Target, the Arabidopsis thaliana D-aminoacyl-tRNA deacylase GEK1: MVTLIVATTADPASINPAAALLAMPGWTAGPILPPDIKSFSNKQTRVIQHDRSIVKEDDLDLRWEEATGEVVDEVIFLSRHTAVSNRPALTVHPIGVLHLKDGESPPQGGKPGWAALPSTRIGPWFRLLKKMAEAHGLVPEFEITLEATHHGPITNKPTMFLEIGSTEEYWKRQDAAQVMALLMWEGLGLGGSEEVGKWKSETGKRKVLLGIGGGHYAPRHMDIALKDDIWVGHLLSGYSLPMEDPTQTKTTPGENYIGGNWRQSIKAAFEATKASFPGGEILAHLDHKSFKGWQKKAITEFLAEESINVGKPNDFT

Starting nanobody, numbered sequentially along the chain: EVQLVESGGGLVQPGGSLTLSCAASGFTFSDYALAWYRQAPGKKRELVAGISSGGSTVYMDSVKGRFTISRDNAKNSVYLQMNSLRAEDTAVYYCAATEYVDYGSETYYDYWGQGTLVTVSS

Structure prediction before any mutation:
């Protein structure tokens, strides 16, 4: 079982952290993945470098297995981040395309209504990244943050993105690339230390955060993710929860139906989170300030119908 | 406490003009991109106009040259000036905000207002 790290030469925020990691001890050249993707091996870690869009090269885990016979355990993508504010950031997030319906074409990869299996490392590595960035003088210049679940590519194994943002100047920052490489080096135990963020059968009963609502950078959920021993699944910002205002749409008489993809989004994210954390206690945390009363009522009722437990911040111990 | 409150909707004759306003609170306004969406009865919600934090704008084809989006960071407000209104512009208009833009996807707006109705009718 191997960890697959994916970089693209098309993106300095992708290739530079990969290069920094490959400069550390123990790497050997691996096979060429069709059509011409270079690979490198160190212990149970594989790095591949392609030259296309990082969000549109689908099924790299299955393609690795087909080409090499090695089973992929998880996938880690290295990517640039863009932000409206253009402020520098180092980010960690799960992937999925939850706001689109069948038949719609996602412009940034993935498939409609799909949530990838979230990497179990998202929470632990977010906390480790924050510590490393502080120790290496990147804070406060770089904001260290989670992002809500978004985009592709399509994967079949637990997945996360590690990103450097938010402009070309910062995508090229070598000190940020070195911190991301150090995160992967320590997090995967490549230097001989114990790895970070692997879910084991004896881990069960630990709390797993499912974030519902809020903005793209998950500010209310991030306070919970900073707590020791909290694991992070999917984070559904407002854009992953399309809800049709019942006063603005026609409804069939006698129905309490609130349209939009929000039910399917919550269910897909919950099931993917559950699959990544066997035996874990998944708690849905609602960003109440981001919802109108009718939205909050509908979401709360749906969570109860689906037997999805709700957690307040103090429930994450 | 995130709020987007639209105003300025109403009944107007074809060829007329209307200015929509959206007052925002609960986030750092200058860090956000803003957009106006509209939804006519029986139709899906569509992007009308967007404005980045730096002031760059986009418009749907059918409103180019007739509508102008603008923002005032000091007042935490975004505006839509609508000129030469047509019957097909009749819709509920929504203000939307996001701090994330992924390659031009308008589906990444996190916060939405309640809407303001614009009716273009003789």
């Amino acid at each position: 079982m191997v960890t697959l790290i994916v970089a693209t030469t098309a993106d300095p925020a992708s290739i530079n952290p990969a290069a920094a990691l490959l400069a550390m001890p123990g790497w050997t050249a691996g096979p060429i993945l069709p059509p011409d993707i270079k690979s490198f091996s160190n212990k149970q870690t594989r790095v591949i470098q392609h030259d296309r869009s990082i969000v549109k090269e689908d099924d790299l885990d299955l393609r690795w297995e087909e080409a090499t016979g090695e089973v992929v355990d998880e996938v880690i993508f290295l990517s640039r981040h863009t932000a409206v504010s253009n402020r520098p950031a180092l980010t960690v997030h799960p992937i999925g395309v939850l706001h689109l319906k069948d038949g719609e074409s996602p412009p940034q990869g993935g498939k409609p209504g799909w949530a990838a299996l979230p990497s179990t490392r998202i929470g632990p590595w977010f906390r480790l990244l924050k510590k490393m960035a502080e120790a290496h003088g990147l804070v406060p210049e770089f904001e260290i943050t989670l992002e809500a679940t978004h985009h592709g590519p399509i994967t079949n194994k637990p997945t996360m993105f590690l990103e450097i943002g938010s402009t070309e100047e910062y995508w090229k920052r070598q000190d940020a690339a070195q911190v991301m490489a150090l995160l992967m080096w320590e997090g995967l135990g490549l230097g001989g230390s114990e790895e970070v963020g692997k879910w084991k059968s004896e881990t069960g009963k630990r709390k797993v955060l499912l974030g519902i609502g809020g903005g793209h950078y998950a500010p209310r959920h991030m306070d919970i993710a900073l707590k020791d021993d909290i694991w992070v699944g999917h984070l559904l910002s407002g854009y992953s929860l399309p809800m049709e205002d019942p006063t603005q749409t026609k409804t069939t008489p006698g129905e309490n139906y609130i349209g939009g993809n929000w039910r399917q989004s919550i269910k897909a994210a919950f099931e993917a989170t559950k699959a990544s954390f066997p035996g874990g206690e998944i708690l849905a945390h609602l960003d109440h300030k981001s919802f109108k009363g009718w939205q909050k009522k509908a979401i709360t009722e749906f969570l109860a119908e689906e037997s999805i437990n709700v957690g307040k911040p103090n429930d994450f111990t | 406490e995130v709020q987007l409150v639209e105003s300025g909707g109403g009944l107007v004759q074809p060829g007329g003009s209307l200015t929509l306003s959206c007052a925002a609170s609960g986030f750092t306004f200058s860090d956000y991109a803003l957009a106006w969406y509209r939804q006519a009865p029986g139709k899906k919600r569509e992007l009308v106009a967007g404005i980045s934090s730096g002031g760059s704008t986009v418009y749907m084809d059918s409103v180019k040259g007739r509508f102008t989006i603008s923002r005032d960071n000091a007042k935490n407000s975004v505006y839509l000036q609508m000129n030469s209104l047509r019957a097909e512009d009749t819709a509920v208009y929504y203000c939307a905000a996001t701090e994330y833009v992924d390659y031009g996807s308008e589906t990444y707006y996190d916060y939405w207002g309640q809407g303001t109705l614009v009716t273009v009718s003789s």

Every structure and effect described here was predicted by computer, and no binding was measured.

## Mutant 1

With p.Glu99Leu and p.Asp102Tyr in CDR3, predicted affinity fell sharply, leaving the starting design as the baseline. Glu99 had made a backbone hydrogen bond with target Val84 and lain against target Tyr217, while Asp102 met target Gln108. The mutant could not be placed reliably, so neither mutation could be singled out.

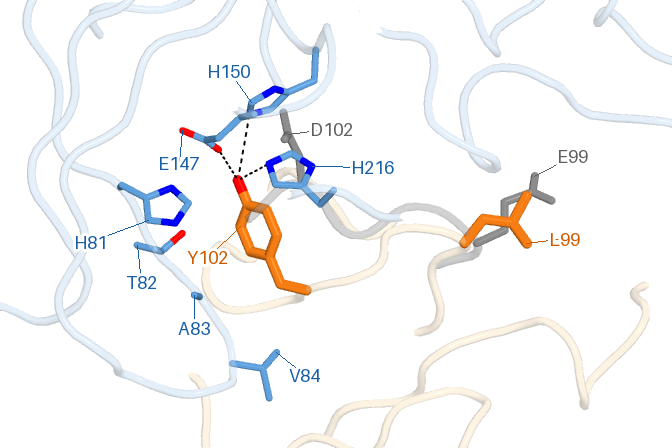
p.Asp102Tyr and p.Glu99Leu near target Val84 and His150, with the old binder overlaid on the new pose (old side chains gray, new orange, target blue). Throughout, dashed lines are the polar contacts of just the one model drawn; the text goes by what most predictions agree on, which may be fewer bonds.

## Mutant 2

Combining p.Asp31His, p.Thr107Asn and p.Tyr108Asn lowered predicted affinity steeply. Asp31 had formed a salt bridge with target Arg87, and Tyr108 had rested on target His99 and Tyr239; Thr107 had no stable partner. No dependable complex emerged, but losing the charge or the ring was a plausible cause.

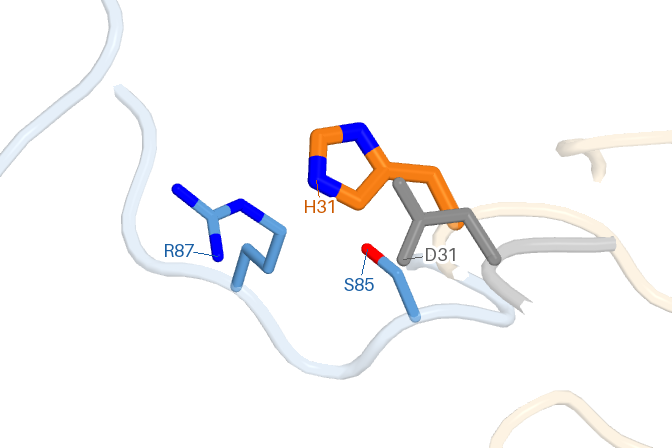
p.Asp31His beside target Ser85 and Arg87.

## Mutant 3

After p.Val101Tyr, p.Gly104Ser and p.Ser105Gly, predicted affinity rose, and all three entered the baseline. Tyr101 kept the backbone hydrogen bond to target Thr82 and spread its packing from Val84 to Thr82 and Ala83 of that loop. Ser104 added a hydrogen bond to target Gln108. Either could have helped, as could extra flexibility at Gly105, which made no lasting contact.

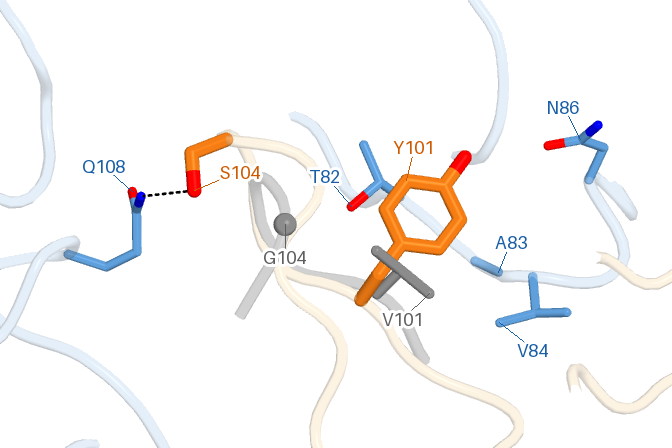
p.Val101Tyr and p.Gly104Ser with target Thr82, Ala83, Val84 and Gln108.

## Mutant 4

The pair p.Glu99Val and p.Tyr103Met reduced predicted affinity. Val99 preserved the backbone bond to target Val84 but lost glutamate's contacts with target His216 and Tyr217. Met103 still touched target Val55 and Arg80, without tyrosine's hydrogen bonds to Ser79, Arg80 and His151. Greasy side chains probably served these polar partners poorly.

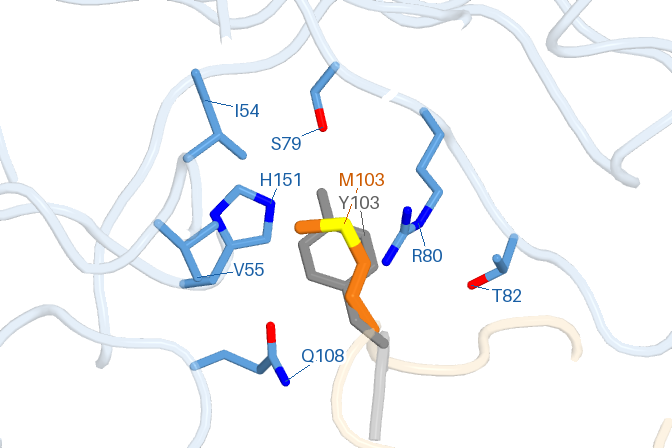
p.Tyr103Met among target Val55, Ser79, Arg80 and His151.

## Mutant 5

With p.Ser53Trp and p.Tyr101Thr, predicted affinity edged up, giving a new baseline. In CDR2, Trp53 traded a hydrogen bond to the target's Val84 backbone for packing along Val84, Ser85 and Asn86. Thr101 kept tyrosine's contacts, suggesting that the ring was dispensable. Target Arg87 switched its salt bridge from binder Asp31 to Glu99.

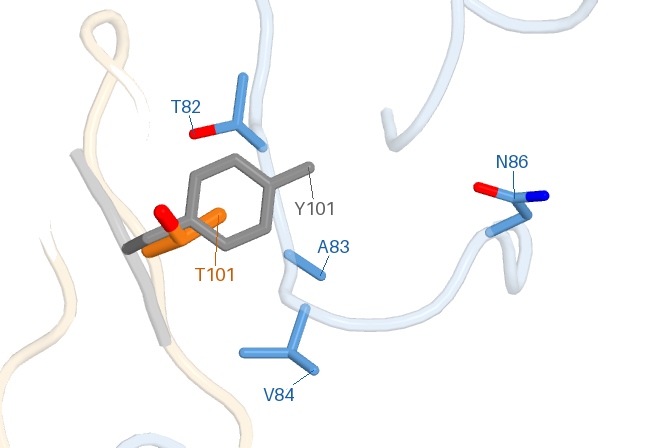
p.Tyr101Thr against target Thr82, Ala83 and Val84.

## Mutant 6

Together, p.Trp53Ser, p.Glu106Tyr and p.Tyr108Trp left predicted affinity about level, and the baseline stood. Ser53 recovered its bond to target Val84, Tyr106 reached target Pro107, and Trp108 added target Leu100 and Pro107 to the old tyrosine's partners. The broader contact brought no net benefit.

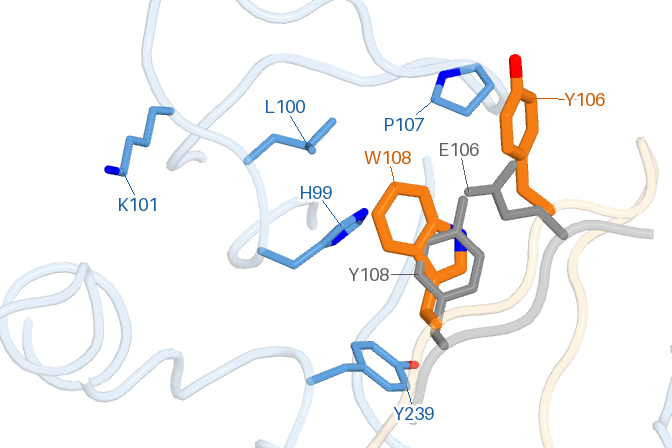
p.Tyr108Trp and p.Glu106Tyr near target His99, Leu100, Pro107 and Tyr239.

## Mutant 7

Pairing p.Thr28Glu with p.Trp53Ser made no real difference to predicted affinity, and neither was kept. Position 28, previously without a steady partner, only grazed target Arg87, which paired with binder Asp31 again. Ser53 once more exchanged tryptophan's packing for the bond to target Val84.

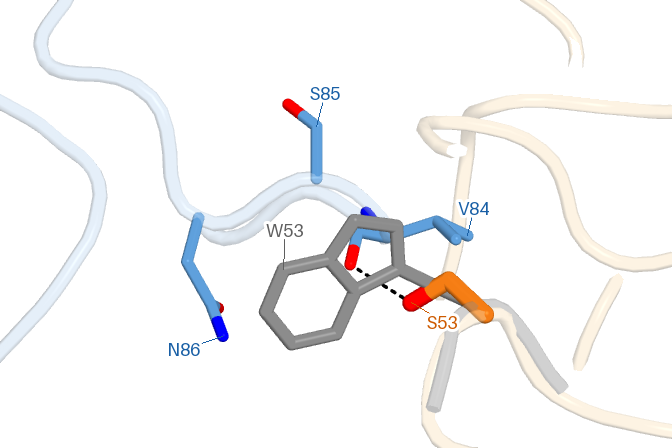
p.Trp53Ser beside target Val84, Ser85 and Asn86.

## Mutant 8

On introducing p.Tyr100Thr and p.Tyr111His, predicted affinity plunged. Tyr100 had nestled against target His150, His216 and Tyr239. Tyr111 had covered target Gly214, Gly215 and Ser290 and hydrogen-bonded to the Gly215 backbone. Glycines expose flat backbone that suits a broad ring, so smaller residues may have fitted less well, though the mutant's placement was too uncertain to tell.

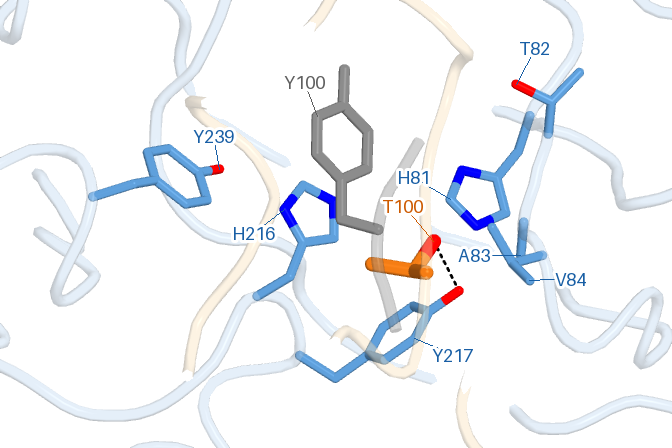
p.Tyr100Thr with target His81, His216 and Tyr239.

## Mutant 9

The mutations p.Ser104Leu and p.Asp110Thr caused a large fall in predicted affinity, with no trustworthy binding mode. Ser104 had only brushed target Gln108, whereas Asp110 hydrogen-bonded to target Ser237 and the backbone of His216, Gly238 and Tyr239. A threonine hydroxyl could hardly replace that carboxylate network, making it the likelier, though unisolated, cause.

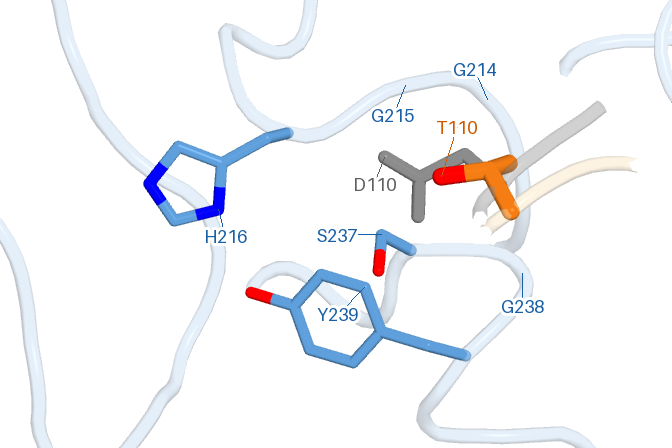
p.Asp110Thr among target His216, Ser237, Gly238 and Tyr239.

## Mutant 10

With p.Trp53Ser and p.Glu106Tyr, predicted affinity rose, and both joined the baseline. Ser53 bonded to target Val84, binder Asp31 regained target Arg87, and Tyr106 lay against target Pro107, which glutamate had not engaged. Aromatic rings often pair well with proline. Mutant 6 differed only in carrying Trp108, so that larger ring apparently cancelled the gain.

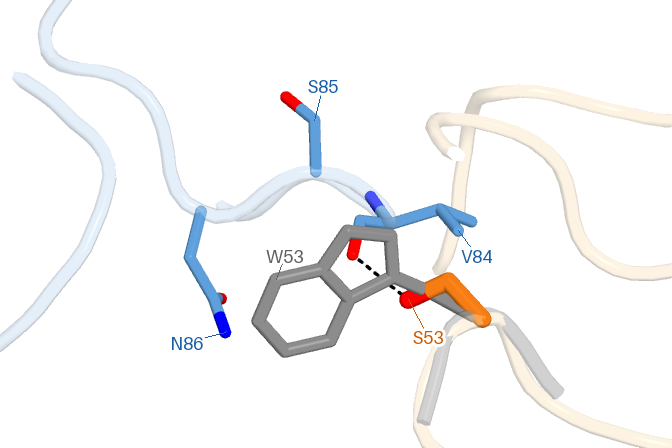
p.Trp53Ser along target Val84, Ser85 and Asn86.

## Mutant 11

On its own, p.Ser104Glu raised predicted affinity and was carried forward. Serine's hydrogen bond to target Gln108 disappeared, and glutamate merely skimmed target Lys56 and Gln108. These contacts did not explain the rise, although longer-range attraction to the lysine might have contributed.

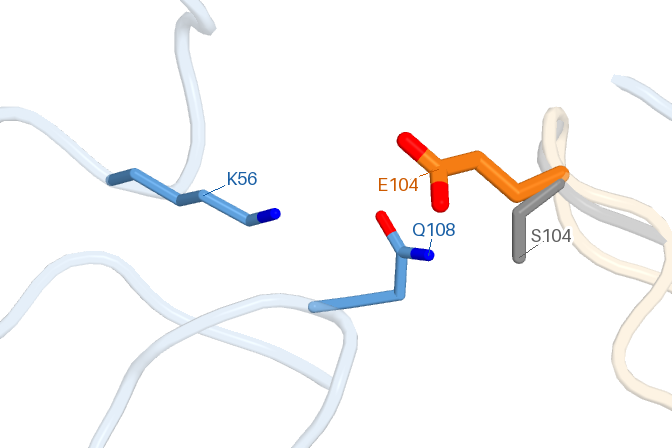
p.Ser104Glu near target Lys56 and Gln108.

## Mutant 12

Under p.Thr101Val, p.Tyr103Glu and p.Glu104Thr, predicted affinity held roughly steady, so the baseline stayed. Val101 retained the backbone bond to target Thr82, and Thr104 remained peripheral. Glu103 gave up tyrosine's contacts with target Thr82 and Trp171 but formed a salt bridge with target Arg80, perhaps offsetting the losses.

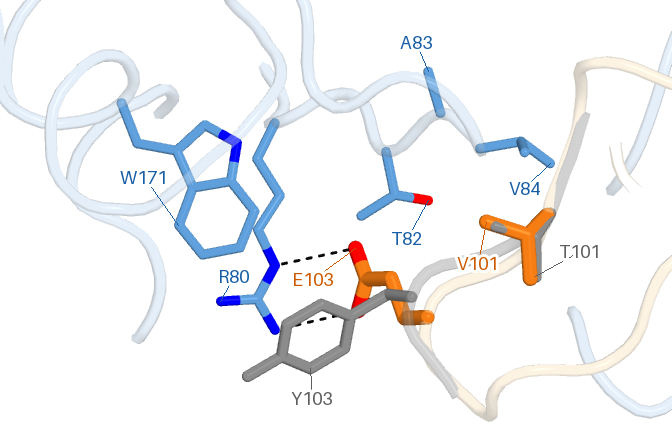
p.Tyr103Glu and p.Thr101Val with target Arg80, Thr82, Val84 and Trp171.

## Mutant 13

Introducing p.Glu104Ser and p.Tyr106Trp sent predicted affinity far down. Ser104 recovered its bond to target Gln108 and Trp106 still met target Pro107, so the local contacts gave little explanation. Reversing mutant 11 presumably accounted for part of the fall, and tryptophan's bulk possibly for the rest.

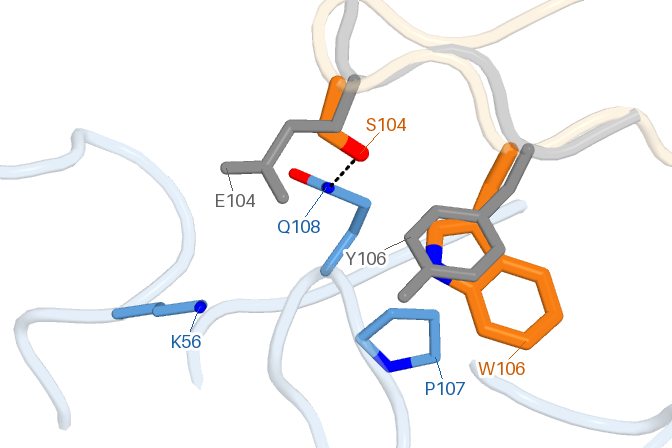
p.Glu104Ser and p.Tyr106Trp beside target Lys56, Pro107 and Gln108.

## Mutant 14

With p.Thr101Ile, p.Tyr103Arg and p.Glu104Ser, predicted affinity fell. Ile101 kept the bond to target Thr82, and Ser104 bonded to target Gln108. Arg103 found new hydrogen bonds and a salt bridge to target Glu163, but sat close to target Arg80. That repulsion, or the loss of Glu104, may have outweighed the gains.

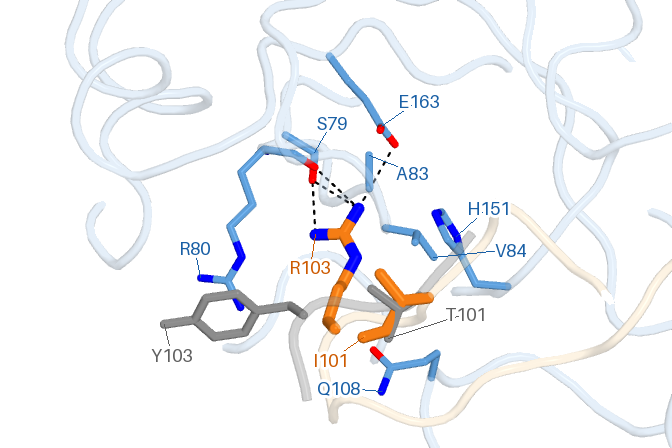
p.Tyr103Arg and p.Thr101Ile among target Arg80, Val84, His151 and Glu163.

## Mutant 15

The set p.Thr101Ile, p.Tyr103Glu and p.Glu104Trp left predicted affinity essentially unchanged and was not adopted. Ile101 lined the target from Thr82 to Val84, Glu103 paired with target Arg80, and Trp104 leaned on target Gln108. Binder Tyr106 lost target Pro107, and the changes seemed to balance out.

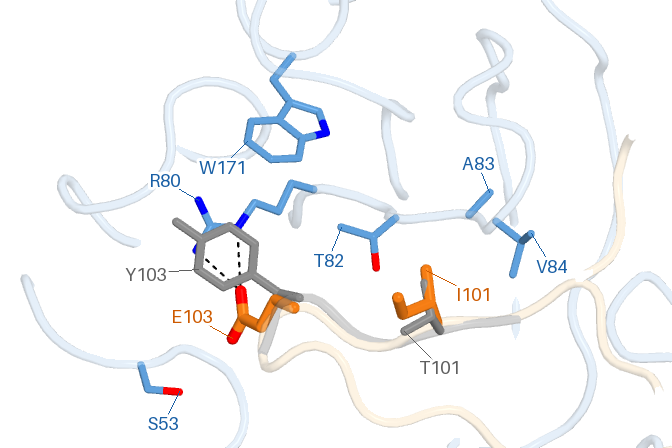
p.Tyr103Glu and p.Thr101Ile near target Arg80, Thr82 and Val84.

## Mutant 16

Following p.Gly50Val, p.Tyr103Glu and p.Glu104Ser, predicted affinity dropped. Glu103 again bridged to target Arg80, but Val50 found no stable partner, Ser104 made only glancing contact, and binder Asp31 lost its salt bridge. Since Glu103 had been tolerated in other combinations, Val50 or Ser104 seemed the likelier liability.

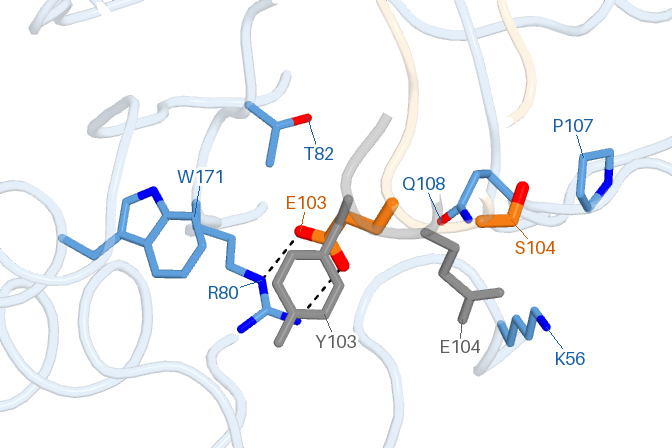
p.Tyr103Glu and p.Glu104Ser with target Lys56, Arg80 and Gln108.

## What the predictions favored

Mutant 11 was the best design, carrying p.Val101Thr, p.Gly104Glu, p.Ser105Gly and p.Glu106Tyr relative to the start. Its predicted affinity was far higher than the starting nanobody's, and its interface was modelled with moderate confidence.

Final sequence: EVQLVESGGGLVQPGGSLTLSCAASGFTFSDYALAWYRQAPGKKRELVAGISSGGSTVYMDSVKGRFTISRDNAKNSVYLQMNSLRAEDTAVYYCAATEYTDYEGYTYYDYWGQGTLVTVSS

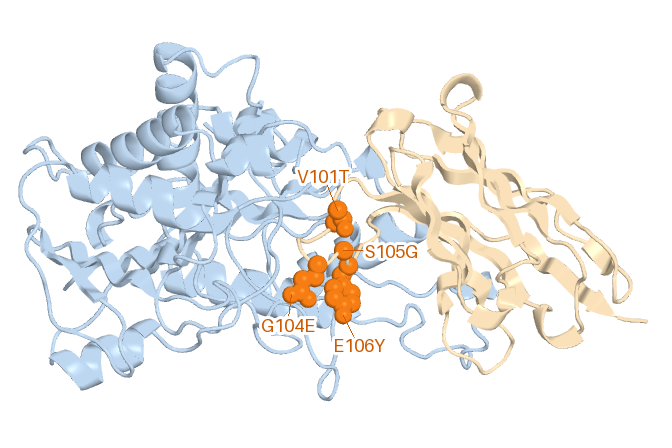
The final complex, with the target pale blue, the binder pale orange and side chains that differ from the start as orange spheres.

CDR3 carried most of the interface. The predictions favored keeping the binder's Asp110 for its hydrogen-bond network, Glu99 and Asp102 for polar contacts, and tyrosines at 100, 108 and 111 for packing, although most of this evidence came from combined mutations. Outside CDR3, Asp31 and Ser53 engaged the target loop bearing Val84 and Arg87.

Binder position 101 bonded through its backbone and accepted varied side chains. Position 103 suited tyrosine or, in some combinations, glutamate facing target Arg80, while glutamate did best at 104 and tyrosine at 106. The predictions argued against hydrophobic replacements at 99, methionine or arginine at 103, a return to serine at 104, and enlarging the tyrosines at 106 or 108 to tryptophan.